The target is a PASTA domain-containing protein from Nakamurella, and the sequence shown may be a single domain of it.

Target sequence: MSRTVVTVPDVVGAGYADARRVAVAAGLLVVGVAPDGTPVPDDSAGLVVEQDPLPGEALRAGDTLQLRVGRPPGGDREPRDPDPLTHTGHGVPTDPPAERTDPDDDPDLVPA

Starting minibinder, 88 residues: SRRERRRAMYERGIPYPAAMLKKLKEKAPPEVRPVIQRVISMIENMDPRVEEAMAEVRERMKDYPDIRDYVMFLLDNYRYMIRKLRAL

Structure prediction before any mutation:
Amino acid sequence: MSRTVVTVPDVVGAGYADARRVAVAAGLLVVGVAPDGTPVPDDSAGLVVEQDPLPGEALRAGDTLQLRVGRPPGGDREPRDPDPLTHTGHGVPTDPPAERTDPDDDPDLVPA
Amino acid sequence: SRRERRRAMYERGIPYPAAMLKKLKEKAPPEVRPVIQRVISMIENMDPRVEEAMAEVRERMKDYPDIRDYVMFLLDNYRYMIRKLRAL
Repeated sequence: MSRTVVTVPDVVGAGYADARRVAVAAGLLVVGVAPDGTPVPDDSAGLVVEQDPLPGEALRAGDTLQLRVGRPPGGDREPRDPDPLTHTGHGVPTDPPAERTDPDDDPDLVPA
Repeated sequence: SRRERRRAMYERGIPYPAAMLKKLKEKAPPEVRPVIQRVISMIENMDPRVEEAMAEVRERMKDYPDIRDYVMFLLDNYRYMIRKLRAL
């Protein structure tokens, strides 16, 4: 009942999301870290600048591939309301980071 | 060998920032395209003088902060890989 051997894919230079997809498809778990070692979010827009183990080395399915991810370009959108007082509720964890959560008033028709 | 695999890893990764810069240059304002091209050429030649390039980008692209930040992001990724490659 040994787990399948997985050849570590070569993902340095790829975007982190693409690298995660490749690694997960190969049966590996992924841990992303910044150059300073702190965790990166799974949806980071950064590029993979280093991996461990190296491409071509062996892991077993379910083992972890560690990816070092460069800092993504700039931040996301600024907060919805930059005015600190009118946005007192923004610091409350009820607002999503990208958009308000009220699509019901005007259906968001995003064809693309 | 493990050292050869590590060298190959960085060597295969380094062209990616240059390729992304080529796509960026196609859409960039004409006045910053020469700076973007110099960064592309530096990366393609594996030139290690990244701090000089970052300073130039910061100065020459100050009026286009989104483009500047994207170029800086790609330079920072190149800087990591070229420094690691040269330390082998």

The target's site combines nonpolar residues (V12, L47, V49, L54), acidic ones (D10, E50, D52, E57) and a loop carrying R71, P72 and P73. The binder meets it with helices 1 and 4. All structures and outcomes here are computed, not measured. Each mutant makes replacements in the best design so far and is compared with it.

## Mutant 1: R2K, Y80H, K84R

Binder R2 forms salt bridges with target D52 and E57, Y80 hydrogen-bonds to target E50 and R68, and K84 grazes that E50. Can related side chains stand in for all three?

Prediction: Binding is greatly reduced, and no reliable complex emerges. The loss cannot be assigned to any one replacement.

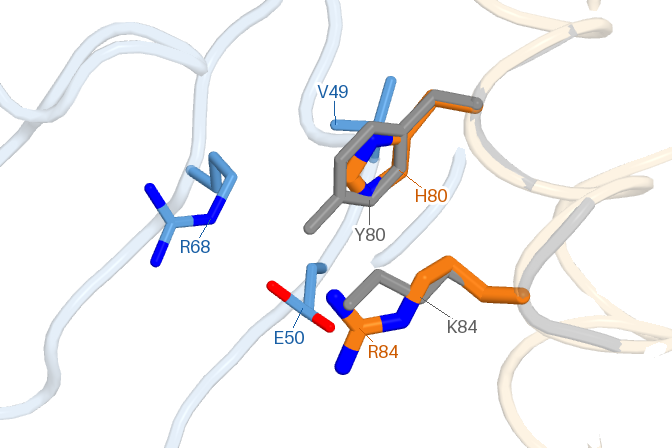
Y80H and K84R by target V49, E50 and R68, with old side chains gray, new ones orange and target residues blue. Each close-up shows one of several predicted models, with close polar atoms joined by dashes; the text counts only contacts that most of the models share.

## Mutant 2: Y16N

Y16, in binder helix 1, rests against target G13. What happens with a small, polar asparagine?

Prediction: Expected affinity is far lower, with no dependable pose. Asparagine may be too short to reach the target loop.

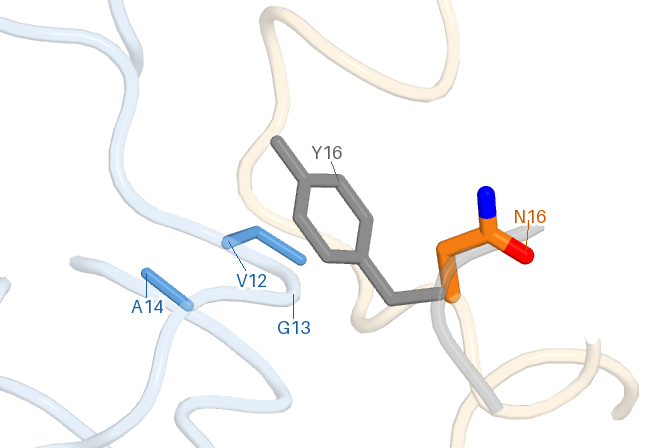
Y16N beside target V12, G13 and A14.

## Mutant 3: Y16T, L74V, Y80N

Binder Y16 covers target G13, L74 brushes target L47, and Y80 lies on target V49, E50 and R68. How do smaller residues fare?

Prediction: They are expected to hurt badly, leaving the pose uncertain. Lost packing is plausible, but their effects cannot be separated.

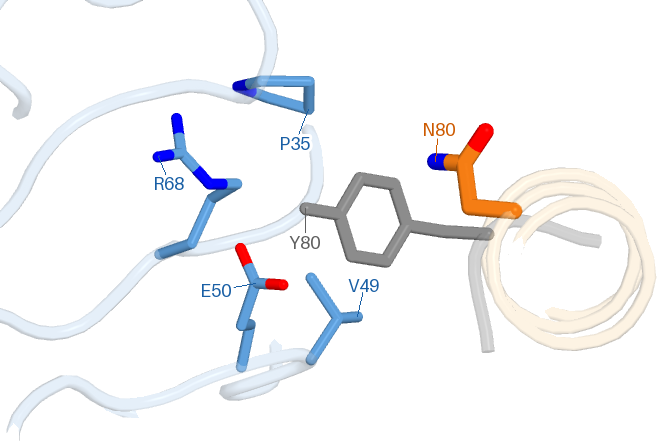
Y80N with target P35, V49, E50 and R68.

## Mutant 4: R2K

Besides its salt bridges, binder R2 touches target L54. Can lysine, with the same charge, do this job?

Prediction: Modelled affinity is lower. In a shifted pose, K2 keeps the L54 contact but neither salt bridge, which may account for the loss in this design.

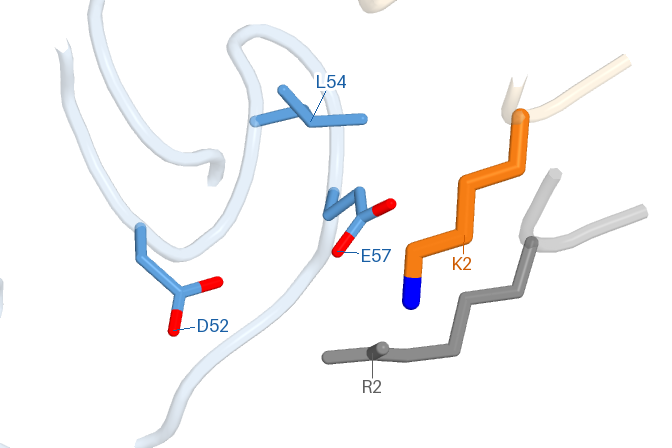
R2K near target D52, L54 and E57.

## Mutant 5: M9F

M9, in binder helix 1, nestles among target V12, Q51, L54 and P55. Does an aromatic ring suit that spot?

Prediction: Computed binding falls sharply, and no pose is convincing. A rigid ring probably cannot fit where flexible methionine does.

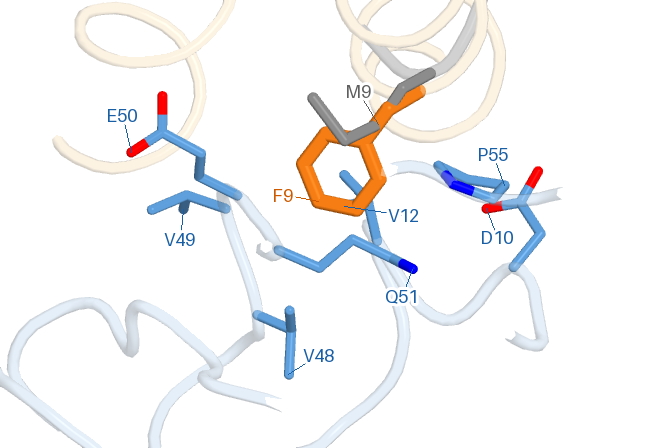
M9F among target V12, Q51 and P55.

## Mutant 6: Y16V, M81S, K84M

Binder Y16 meets target G13, M81 meets target V49, and K84 skims target E50. What follows from changing them together?

Prediction: Expected affinity is much lower, without a credible complex. Shortening positions 16 and 81 may remove packing, though neither change is isolated.

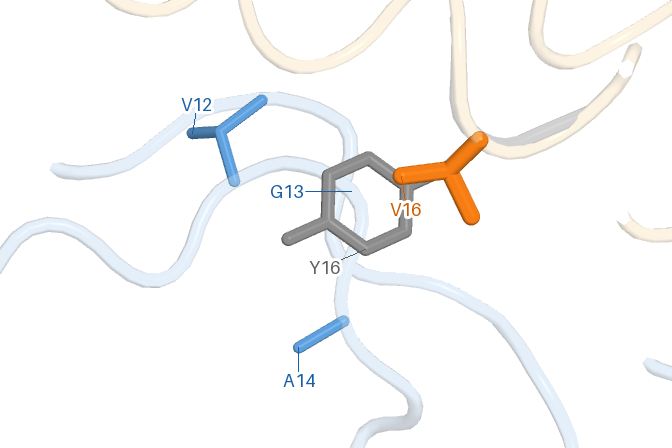
Y16V beside target V12, G13 and A14.

## Mutant 7: Y80W

Y80, in binder helix 4, contacts target V49, E50 and R68. What does a larger ring do?

Prediction: Modelled binding is reduced. W80 touches target P35, V49 and R68 without tyrosine's hydrogen bonds, while binder M9 gains target E50. The extra bulk may force a poorer pose.

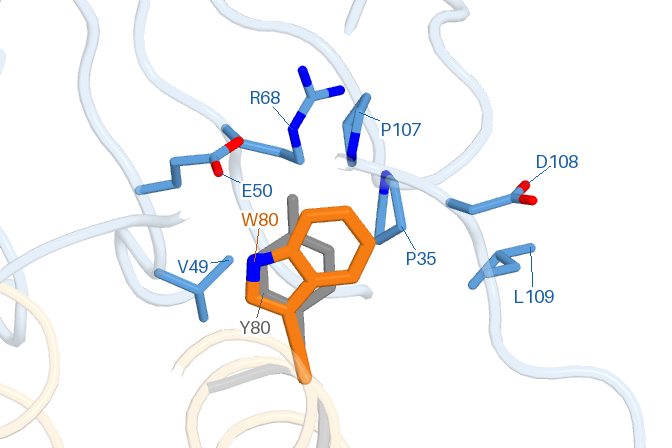
Y80W with target P35, V49, E50 and R68.

## Mutant 8: F73M

F73, in binder helix 4, spans target G46, L47, R71, P72 and P73. Will methionine serve here?

Prediction: The replacement is expected to hurt. M73 retains only P73, although binder R5 gains a hydrogen bond to the backbone of target P55. The broad ring likely covers this surface better.

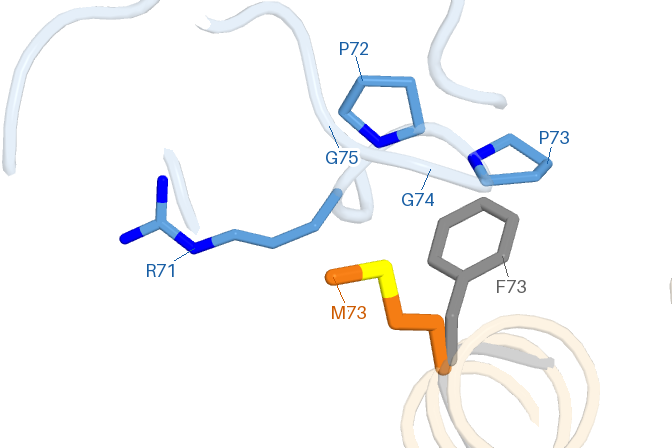
F73M by target R71, P72 and P73.

## Mutant 9: M20V

M20, in binder helix 1, leans on target L47. How does branched, nonpolar valine compare?

Prediction: Computed affinity is far lower. The pose moves and V20 makes no lasting target contact, suggesting that reach matters.

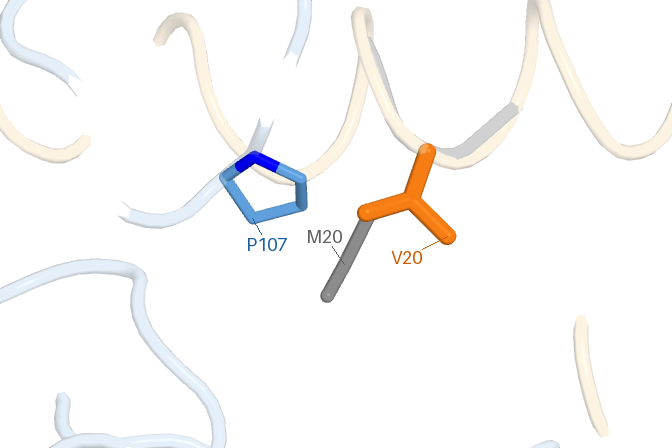
M20V with target P107.

## Mutant 10: M9Y

Binder M9 sits against target V12, Q51, L54 and P55. What about a ring bearing a hydroxyl?

Prediction: Modelled binding is greatly reduced, with no trustworthy pose. As with phenylalanine, the ring's shape is the likely problem.

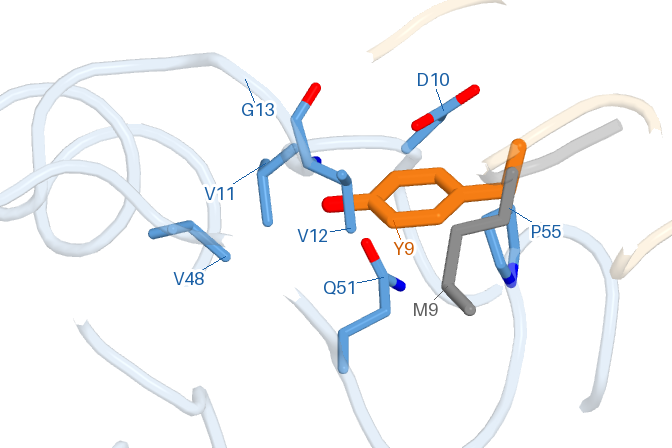
M9Y among target V12, Q51 and P55.

## Mutant 11: R6E

R6, in binder helix 1, lies along target L54. Does reversing its charge matter?

Prediction: Expected affinity drops steeply. E6 still touches L54 in an altered pose, so repulsion from nearby target D52 and E57 may be responsible.

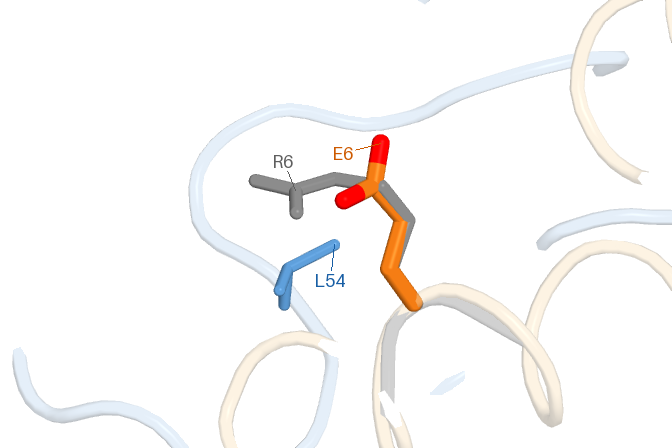
R6E beside target L54.

## Mutant 12: Y16R

Binder Y16 lies over target G13. What happens with a long, positive arginine?

Prediction: Computed binding is improved, and Y16R is carried forward. R16 keeps the G13 contact and hydrogen-bonds to the backbone of target V12. As the pose adjusts, binder Y80 gains target P35 and binder Y70 leaves target P73. Arginine probably suits this loop by combining reach with hydrogen-bond donors.

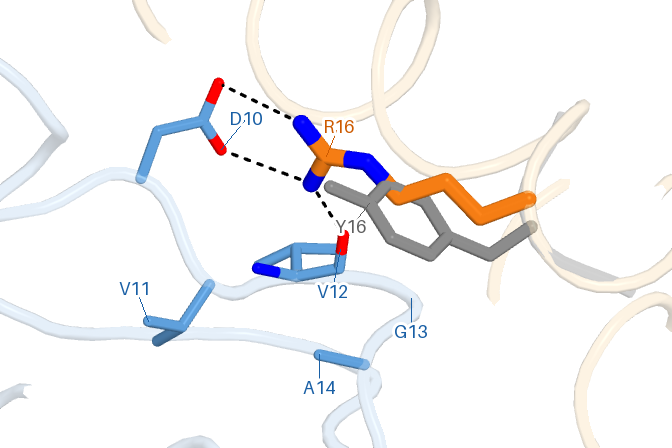
Y16R with target D10, V12 and G13.

## Mutant 13: R2L, R6S, Y80F

Binder R2 pairs with target D52 and E57, R6 touches target L54, and Y80 hydrogen-bonds to target E50 and R68. What if both charges and the hydroxyl go?

Prediction: Modelled binding is essentially unchanged, and the replacements are not kept. L2 and S6 only graze L54, while F80 preserves the ring's packing. The lost polar bonds seem dispensable in this combination, though opposing effects could cancel.

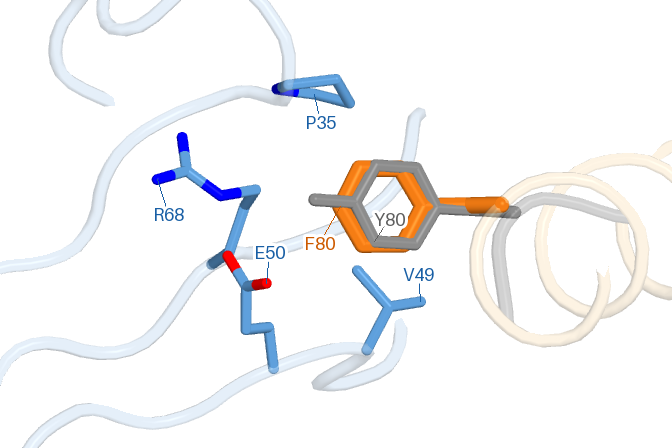
Y80F with target P35, V49, E50 and R68.

## Mutant 14: D76S

D76, in binder helix 4, makes only glancing contact with target R71. Can serine take its place?

Prediction: Expected affinity is far lower. S76 has no stable target contact, and binder Y80 loses target P35. Attraction between D76 and R71 may help position the helix.

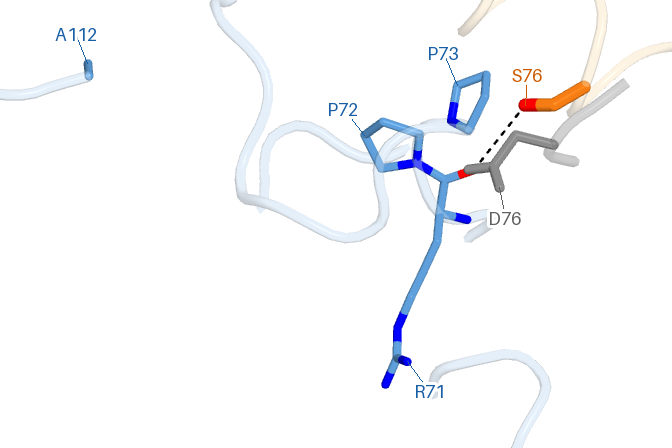
D76S near target R71, P72 and P73.

## Mutant 15: D66A

D66, also in binder helix 4, just reaches target R77. What does alanine do here?

Prediction: It is expected to hurt. The pose changes and A66 has no regular target partner. Lost charge attraction is possible, but so faint a contact explains little.

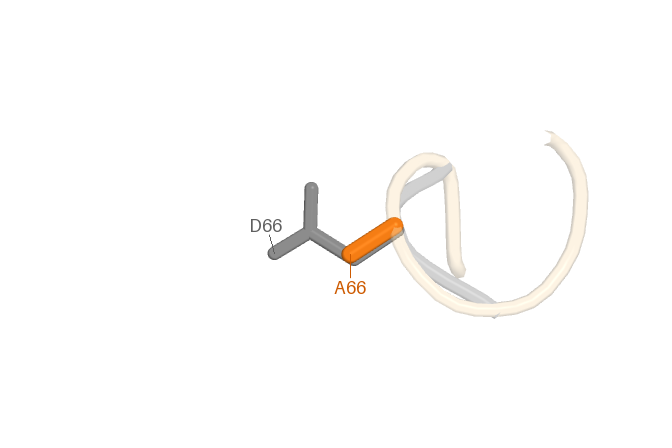
D66A, with no target residue close enough to draw.

## Mutant 16: E4A, S41N, I43M

Binder E4, in helix 1, and S41 and I43, in helix 2, make no persistent target contact. Does replacing them matter?

Prediction: Modelled affinity is higher, and all three join the best design so far. None engages the target, but the pose shifts. Binder Y10 now touches target V12 and hydrogen-bonds to the backbone of target V49, binder P17 meets target L47, and binder Y80 stops packing against target E50. The benefit appears indirect, and no single replacement can be credited.

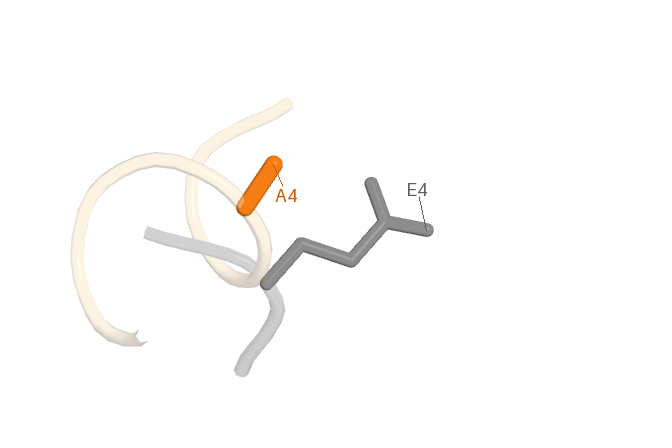
E4A, with no target residue near enough to show.

## Mutant 17: A28I

A28 sits in a binder loop, without sustained target contact. How does bulkier isoleucine fare?

Prediction: Computed binding is sharply reduced, with no reliable pose. Contacts do not explain this; the binder's own fold may be disturbed.

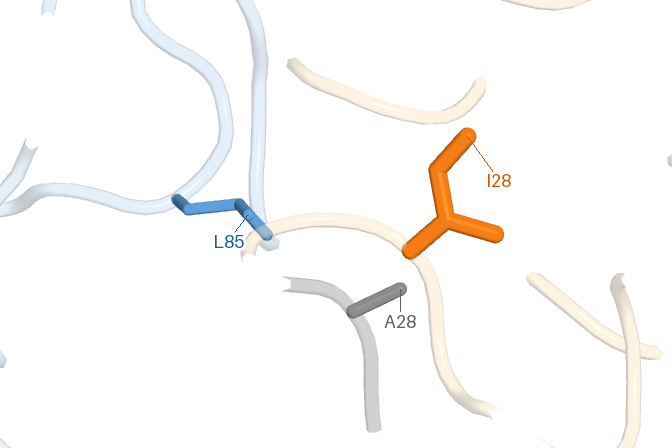
A28I with target L85.

## Mutant 18: K23A

K23, in binder helix 1, lightly brushes target P107. What does trimming it do?

Prediction: Expected affinity stays about level, and K23A is not kept. The pose moves and the faint contact disappears, suggesting it contributes little.

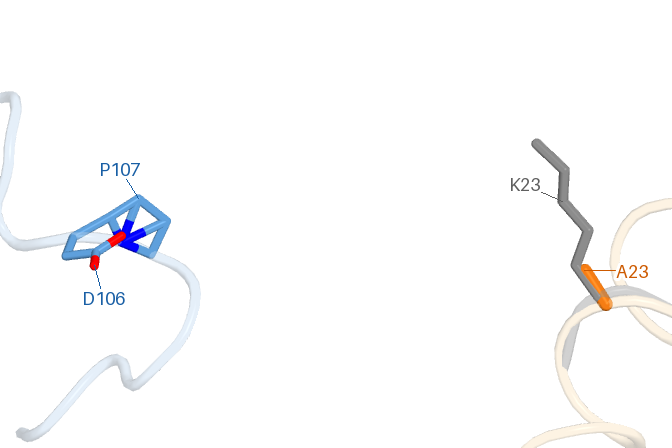
K23A near target D106 and P107.

## What this target wants

The best design overall is mutant 16, carrying E4A, Y16R, S41N and I43M. Its predicted binding is greatly improved over the start.

Final sequence: SRRARRRAMYERGIPRPAAMLKKLKEKAPPEVRPVIQRVINMMENMDPRVEEAMAEVRERMKDYPDIRDYVMFLLDNYRYMIRKLRAL

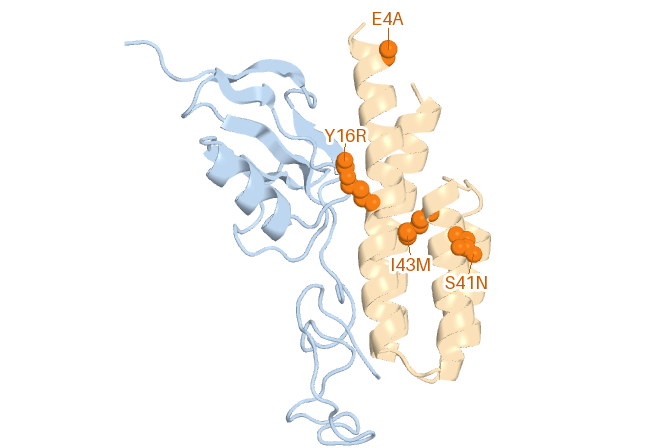
The final complex, with the target pale blue, the binder pale orange, and E4A, Y16R, S41N and I43M as orange spheres.

On binder helix 1, the predictions favor arginines facing the target's acids: R2 pairs with D52 and E57, R5 with E57, and R12 and R16 with D10, although R2 can be lost in one combination. They also favor flexible methionine at 9, long methionine at 20 against target A14 and L47, and Y10 and R16 bonding to the target's backbone.

On binder helix 4, they favor phenylalanine at 73, a tyrosine-sized ring at 80, and aspartates at 66 and 76. Binder L74, N77 and M81 complete the cover over target L47 and V49.

The predictions argue against rings at binder position 9, short side chains at 16 or 20, glutamate at 6, lysine at 2, tryptophan at 80 and isoleucine at 28.